Nanobody substitutions against a bacterial large polyvalent protein-associated domain-containing protein

Target sequence: MDEDIFGKKDNSFNYQMLSRLKQDCNYFLGNGNRSERSLWAGSVDGQIAEMKSLWEQFSEDEKPEWLTYEEILDYEKKMKQDELKEEDK

Starting nanobody, numbered sequentially along the chain: QVQLVESGGGLVQAGGSLRLSCAASGSTSRLRIMGWYRQAPGKERELVAAIELRYGLTYYADSVKGRFTISRDNAKNTVYLQMNSLKPEDTAVYYCAARKLGSRYNYWGQGTQVTVSS

Backbone model:
Amino acid sequence: MDEDIFGKKDNSFNYQMLSRLKQDCNYFLGNGNRSERSLWAGSVDGQIAEMKSLWEQFSEDEKPEWLTYEEILDYEKKMKQDELKEEDK
Amino acid sequence: QVQLVESGGGLVQAGGSLRLSCAASGSTSRLRIMGWYRQAPGKERELVAAIELRYGLTYYADSVKGRFTISRDNAKNTVYLQMNSLKPEDTAVYYCAARKLGSRYNYWGQGTQVTVSS
């Protein structure tokens, strides 16, 4: 039986973790100059996967008000845009 | 593959202190979370303390807050659990656990016995 080391019953830790993951994304898109080394996961794909996983662990009535799943998808799109727009510039 | 080796357990009188260590070896670069569980006879295993390795976020079970402190030495890939003001109810086998980036599976140590006598 595998359990999340941080346990579902302590949402406070998971909210803090998700907040820090979001902050890394904001930094990446802003002053971090799109450096993957600044991301918790060390890659865009890994960062987004962890945010989705943590977000999904909250029960519906406990989802953070300050981060929706749609916003996570928006982060994903923006953080990958450089790969898709290289030819356009 | 990650191997976890605990040390520091033993017998101690109530009010005493112990420091547990957990050294990680092998493919450790993608470890992101380490922590301690404990299991007493007849009870379910419970998470005692954990540390997230990049941001430094810590978690403590309510039963140990203010008495136990988790810390990490990044150069040694080792986490510590400083256990102060020990009580008989802290008696358990303490297991180190670690989790890699992207994994839902924990690596587990063999466990170390902590016995607190009155």
């Amino acid at each position: 039986m595998d359990e999340d080391i941080f346990g579902k019953k302590d949402n406070s830790f998971n909210y803090q973790m998700l907040s820090r993951l979001k902050q890394d994304c904001n930094y990446f898109l802003g002053n971090g100059n799109r450096s993957e080394r600044s991301l918790w996961a060390g890659s865009v794909d890994g960062q987004i996967a962890e945010m989705k996983s943590l977000w999904e662990q909250f029960s519906e009535d406990e989802k953070p008000e300050w981060l929706t799943y749609e916003e996570i998808l928006d982060y994903e799109k923006k953080m990958k845009q450089d790969e898709l727009k290289e030819e356009d510039k | 593959q990650v191997q976890l080796v605990e040390s520091g357990g033993g017998l101690v009188q109530a009010g005493g202190s112990l420091r547990l260590s957990c050294a990680a070896s092998g493919s450790t670069s993608r470890l992101r979370i380490m922590g301690w569980y404990r299991q007493a006879p007849g009870k379910e295993r419970e998470l005692v303390a954990a540390i997230e390795l990049r941001y430094g976020l810590t978690y403590y079970a309510d039963s140990v807050k203010g008495r136990f402190t988790i810390s990490r030495d990044n150069a040694k890939n080792t986490v510590y659990l400083q256990m102060n003001s020990l009580k008989p109810e802290d008696t358990a086998v303490y297991y180190c656990a670690a989790r890699k980036l992207g994994s839902r599976y924990n690596y587990w140590g063999q466990g170390t016995q902590v016995t607190v006598s009155s």

All structures and binding outcomes described here were computed, and none was measured.

Trial 1 made Y55E and Y105R in the starting nanobody, and the pair was predicted to weaken binding greatly. The binder's Tyr55, in CDR2, had rested against the target's Met17, Arg20, Leu21, Asp24 and Trp40, hydrogen bonding to Asp24 and the Arg20 backbone. Tyr105, in CDR3, had no steady contact. The variant could not be placed reliably. Glutamate at 55 was the likelier cause, since it removed the ring and could bring negative charge near the target's Asp24.

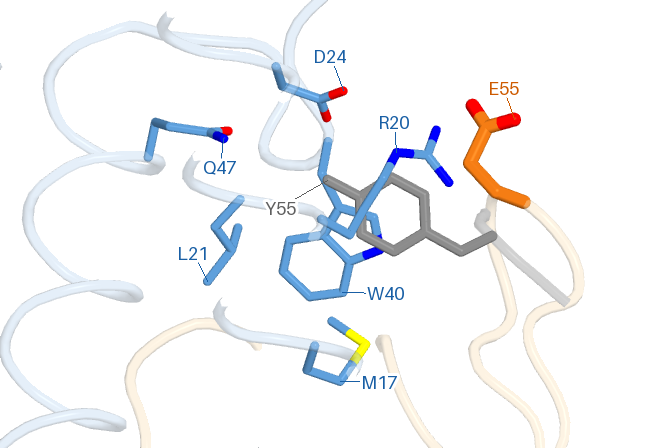
Y55E is shown near the target's Met17, Arg20, Asp24 and Trp40, with the old side chain gray, the new one orange and target residues blue. Only one of the repeated predictions is pictured each time, with dashes for its possible hydrogen bonds; the text follows the consensus of the predictions, so the two can differ.

Trial 2 combined L101P with Y105R, again in the starting design, for a predicted gain. In CDR3, Pro101 kept leucine's contacts with the target's Trp40 and Ala41 and added Gly46, while Arg105 only grazed the target's Met1. The binder's Arg99 and Gly102 backbone both engaged the target's Glu50, and its Ile33 reached Trp40. Proline may have held the loop in a suitable shape, although its effect was not isolated. Both substitutions were carried forward, and this tolerance of Arg105 pointed further toward Y55E as the liability in trial 1.

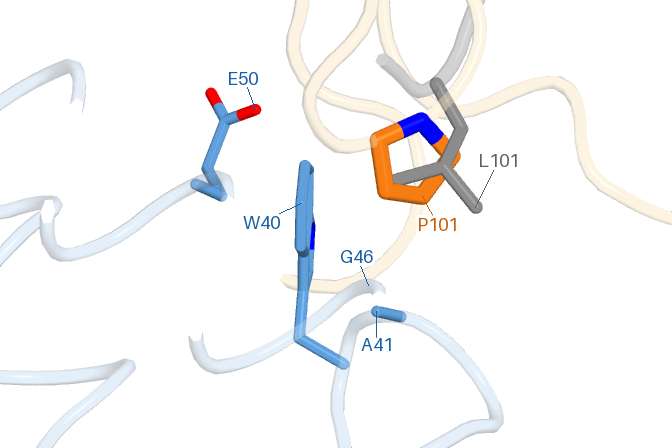
L101P is shown with the target's Trp40, Ala41, Gly46 and Glu50.

Trial 3 introduced R32Y and L57Y, giving a far poorer predicted binder than the running best. Arg32, in CDR1, had lain against the target's Trp40 and hydrogen bonded to the backbone there and at Ala41. Leu57, in CDR2, had covered the target's helical Phe13, Gln16 and Met17. No dependable pose emerged, so lost hydrogen bonds could not be distinguished from crowding by either new ring.

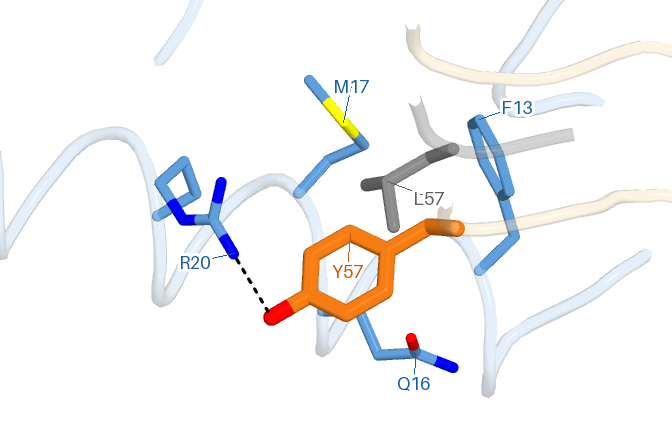
L57Y is shown with the target's Phe13, Gln16, Met17 and Arg20.

In trial 4, Y55A with P101V was computed to be strongly unfavorable. Again the binder had no trustworthy placement. Alanine lacks both the ring and the hydroxyl that Tyr55 had presented to the target, and valine gave up proline's backbone restraint. Either could have contributed, but Tyr55 had now been replaced in two variants that lacked a reliable pose.

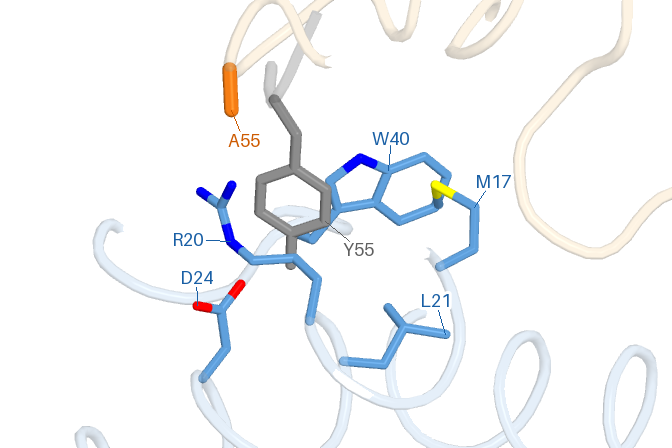
Y55A is shown with the target's Met17, Arg20, Leu21, Asp24 and Trp40.

Trial 5 paired R30E with Y59S, and the predicted effect was positive. In CDR2, Tyr59 had leaned on the target's Asp10 and Phe13. Serine retained the Phe13 contact and hydrogen bonded to Asp10, a plausible advantage for a short hydroxyl side chain beside a carboxylate. In CDR1, Arg30 had only brushed target residues Ala41 to Ser43, and glutamate made no steady contact. Both substitutions joined the running best, with their separate contributions unknown.

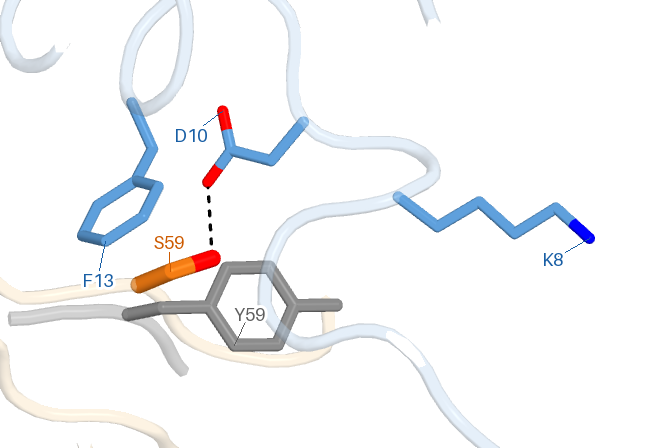
Y59S is shown with the target's Lys8, Asp10 and Phe13.

Trial 6 made E52D alone, which was predicted to strengthen binding. This CDR2 residue kept its hydrogen bond to the target's Trp40 and its contact with Met17, but stopped packing against Trp40. The contacts did not readily explain the improvement, though the shorter acid may have made the same bond with less crowding. Asp52 was carried forward.

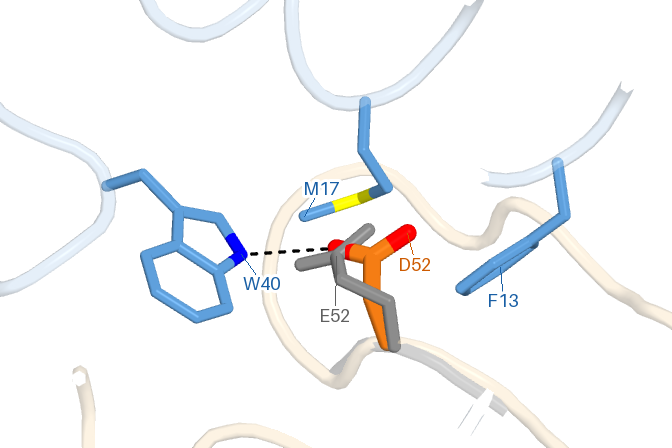
E52D is shown with the target's Phe13, Met17 and Trp40.

Trial 7, D52Y with S59M, brought a large predicted loss. Tyr52 spread across the target's Phe6, Phe13, Met17 and Trp40 and hydrogen bonded to Glu50, while Met59 touched Phe6, Gly7 and Phe13. The binder's Leu53 also gained a backbone bond to Trp40. However, the bonds from Asp52 to the target's Trp40 and from Ser59 to its Asp10 disappeared. Extra bulk apparently did not compensate for these small polar partners.

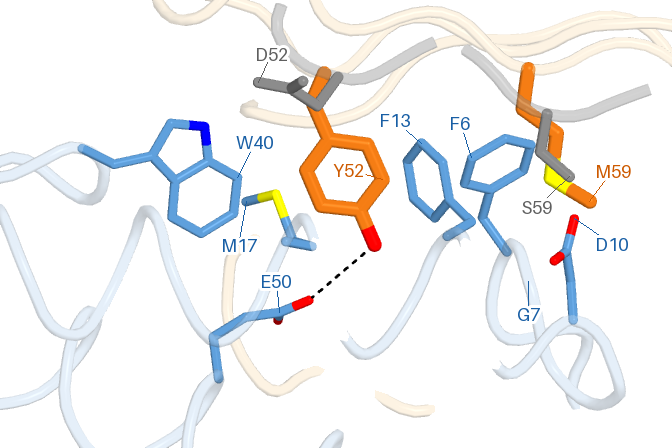
D52Y and S59M are shown with the target's Phe6, Asp10, Phe13, Met17, Trp40 and Glu50.

Trial 8 made A97G and N106I in CDR3, and the predicted effect was neutral. Both old residues had only skimmed the target's N-terminal loop. Gly97 made glancing contact with the target's Ile5, and the binder's Ile106 and Ile33 settled against it. This added hydrophobic contact brought no evident net benefit, and the running best stayed as it was.

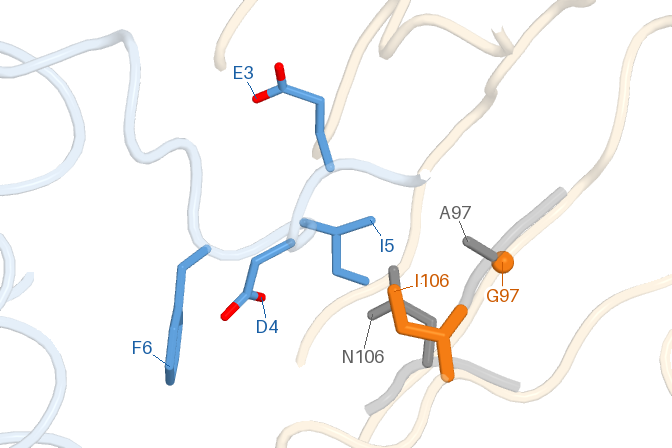
N106I and A97G are shown with the target's Glu3, Asp4, Ile5 and Phe6.

In trial 9, the CDR2 substitutions R54K and L57Q were computed to be unfavorable. Arg54 had hydrogen bonded to the target's backbone at Arg37, Leu39 and Trp40. Lysine bonded at Ser38 and Leu39 instead, while still lying against Trp40. Gln57 retained leucine's contacts and reached the target's Arg20. The broad guanidinium of arginine may have matched the backbone better, or leucine may have better suited the target's nonpolar Phe13 and Met17.

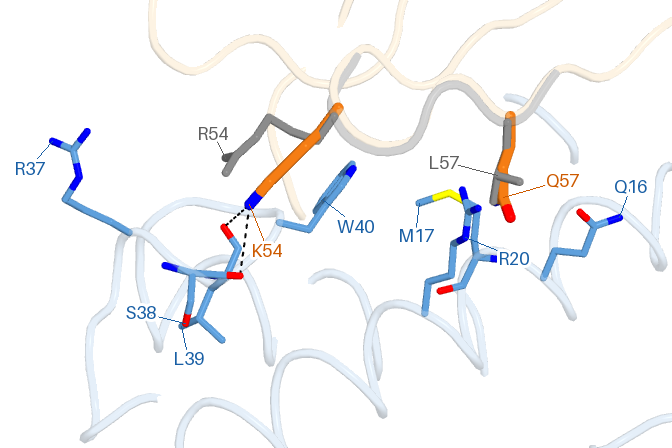
L57Q and R54K are shown with the target's Gln16, Met17, Arg20 and residues Arg37 to Trp40.

Trial 10 combined L57S with R105L and was predicted to weaken binding sharply. Ser57 still touched the target's Phe13 and hydrogen bonded to Gln16, but lost Met17, while Leu105 settled against the target's Asp2. The binder shifted, breaking the bonds from its Arg32 and Tyr55 to the target's Ala41 and Arg20 backbones. Serine was perhaps too small to brace CDR2 against the helix, though R105L could also have contributed.

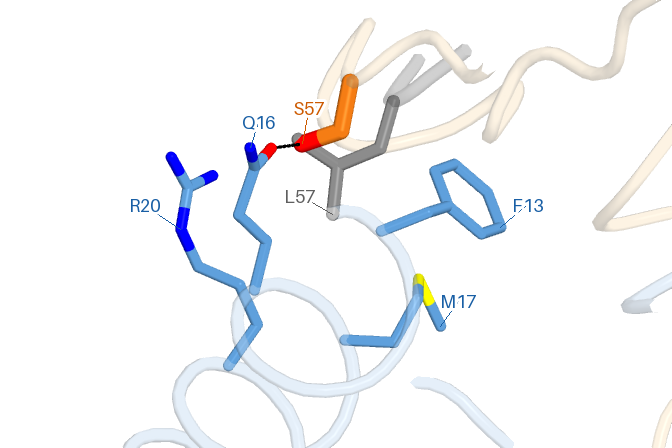
L57S is shown with the target's Phe13, Gln16, Met17 and Arg20.

Trial 11 introduced K100Y and P101D in CDR3, with a strongly negative predicted effect. Lys100 had made only slight contact with the target's Glu50, whereas Pro101 had nestled against Trp40, Ala41 and Gly46. The variant's position was too uncertain to assign contacts. Aspartate seemed the more suspect change, putting charge on a largely nonpolar patch near the target's Glu50.

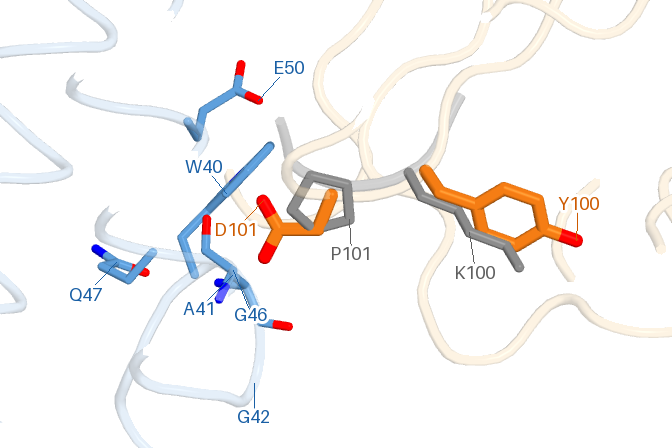
P101D and K100Y are shown near the target's Trp40, Ala41, Gly46 and Glu50, with the variant laid onto the earlier design's pose.

Trial 12, R99N with R104L, yielded a much poorer predicted binder. These CDR3 arginines had formed salt bridges with the target's Glu50 and Glu56, respectively, and Arg99 had also touched Phe6. In the shifted pose, Asn99 lay against the target's Phe13 and Leu104 had no steady partner. The binder's Arg32, Ser59 and Pro101 lost contacts too. The salt bridges had probably helped orient the nanobody on this acidic helix.

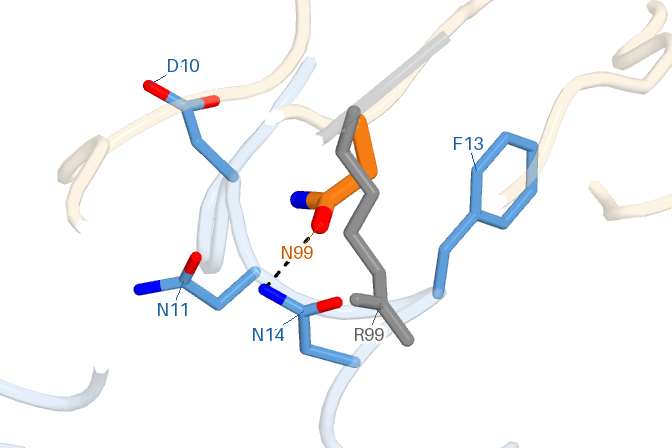
R99N is shown with the target's Asp10, Asn11, Phe13 and Asn14, with the old binder laid onto the new pose.

Trial 13 made I33V and R105F, leaving predicted binding essentially unchanged. In CDR1, valine kept isoleucine's contact with the target's Trp40 but lost Phe6. Phe105 merely grazed the target's Met1 and Asp4. Both positions appeared to have some latitude, and neither substitution was adopted.

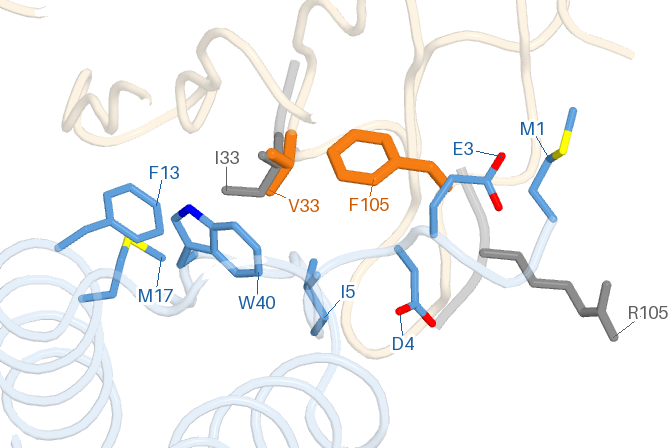
I33V and R105F are shown with the target's Met1, Asp4, Ile5 and Trp40.

Trial 14 paired R54M with G102P, for a predicted loss. Met54 preserved the packing on the target's Trp40 but none of arginine's hydrogen bonds. Pro102 touched the target's Gly46 and lost glycine's bond to Glu50, consistent with proline having no backbone NH to donate. Either loss of hydrogen bonding could have accounted for the result.

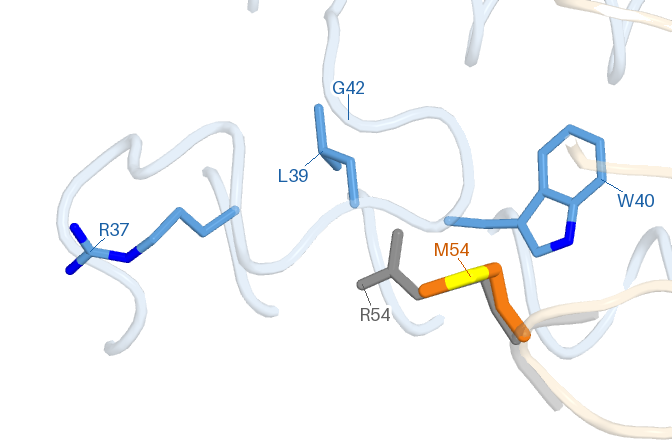
R54M is shown with the target's Arg37, Leu39, Trp40 and Gly42.

In trial 15, R32Q with A98R was computed to be highly unfavorable. Gln32 only brushed the target's Trp40 and Ala41, without arginine's backbone bonds, and the pose moved. In CDR3, Arg98 lost alanine's faint contact with the target's Phe6 and found no replacement. Losing the Arg32 anchor was a plausible cause, as was disturbing the base of CDR3 with a long side chain.

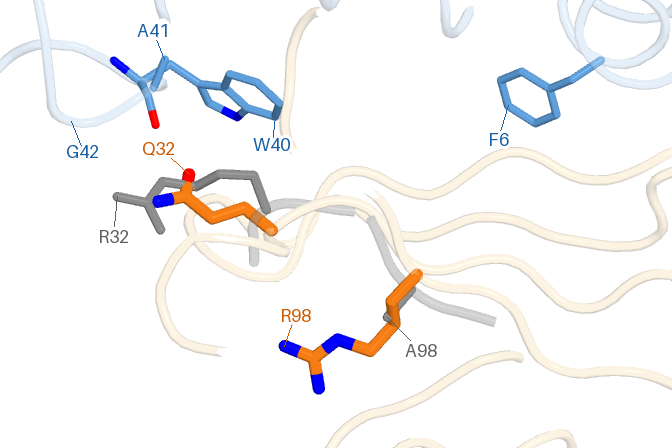
R32Q and A98R are shown with the target's Phe6, Trp40, Ala41 and Gly42.

Trial 16 made R32H and R105K, and the predicted effect was negative. His32 still lay against the target's Trp40 and Ala41 and bonded to the Trp40 backbone, but the Ala41 bond was gone. Lys105 only skimmed the target's Glu3. Since position 105 was peripheral and had tolerated phenylalanine, histidine's shorter reach was the likelier explanation.

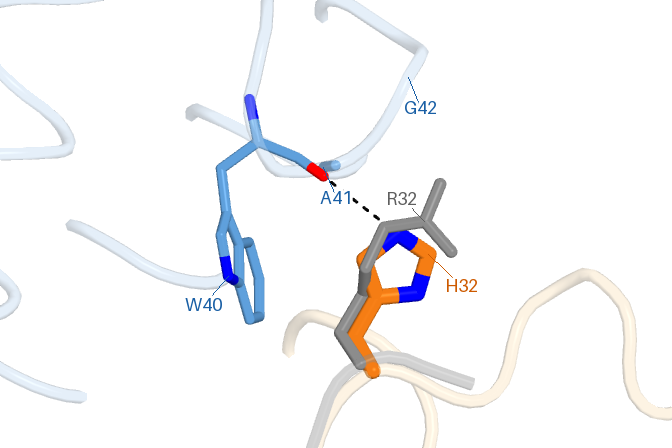
R32H is shown with the target's Trp40, Ala41 and Gly42.

The best design overall came from trial 6 and carried R30E, E52D, Y59S, L101P and Y105R. It was a far better predicted binder than the starting nanobody, with a confidently modelled interface.

Final sequence: QVQLVESGGGLVQAGGSLRLSCAASGSTSELRIMGWYRQAPGKERELVAAIDLRYGLTSYADSVKGRFTISRDNAKNTVYLQMNSLKPEDTAVYYCAARKPGSRRNYWGQGTQVTVSS

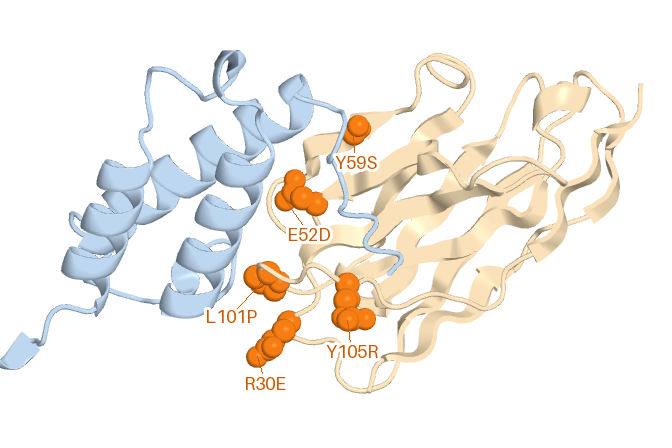
The final complex is shown with the target pale blue, the binder pale orange and the side chains that differ from the start as orange spheres.

The predictions favor a binder that surrounds the target's Trp40 and hydrogen bonds to the backbone of its loop. That meant arginines at binder positions 32 and 54, a short acid at 52, a nonpolar residue at 33 and proline at 101. Along the target's helix from Phe13 to Asp24, they favor the ring and hydroxyl of Tyr55 and the medium-sized hydrophobe Leu57, with Ser59 bonding to the nearby Asp10. The target's Glu50 and Glu56 were matched by the binder's Arg99, Arg104 and Gly102 backbone. The binder's framework, left unvaried, covered the target's Phe6 with Tyr37, Leu47 and Ala50 and paired Arg45 with the target's Asp2 and Asp4.

The predictions argue against replacing the anchoring arginines or Tyr55, putting bulk at 52 and 59, making 57 polar, placing an acid at 101 or removing the backbone donor at 102. Binder positions 97, 105 and 106 looked more permissive. Only E52D was tested alone, so the other preferences remain inferences from paired substitutions.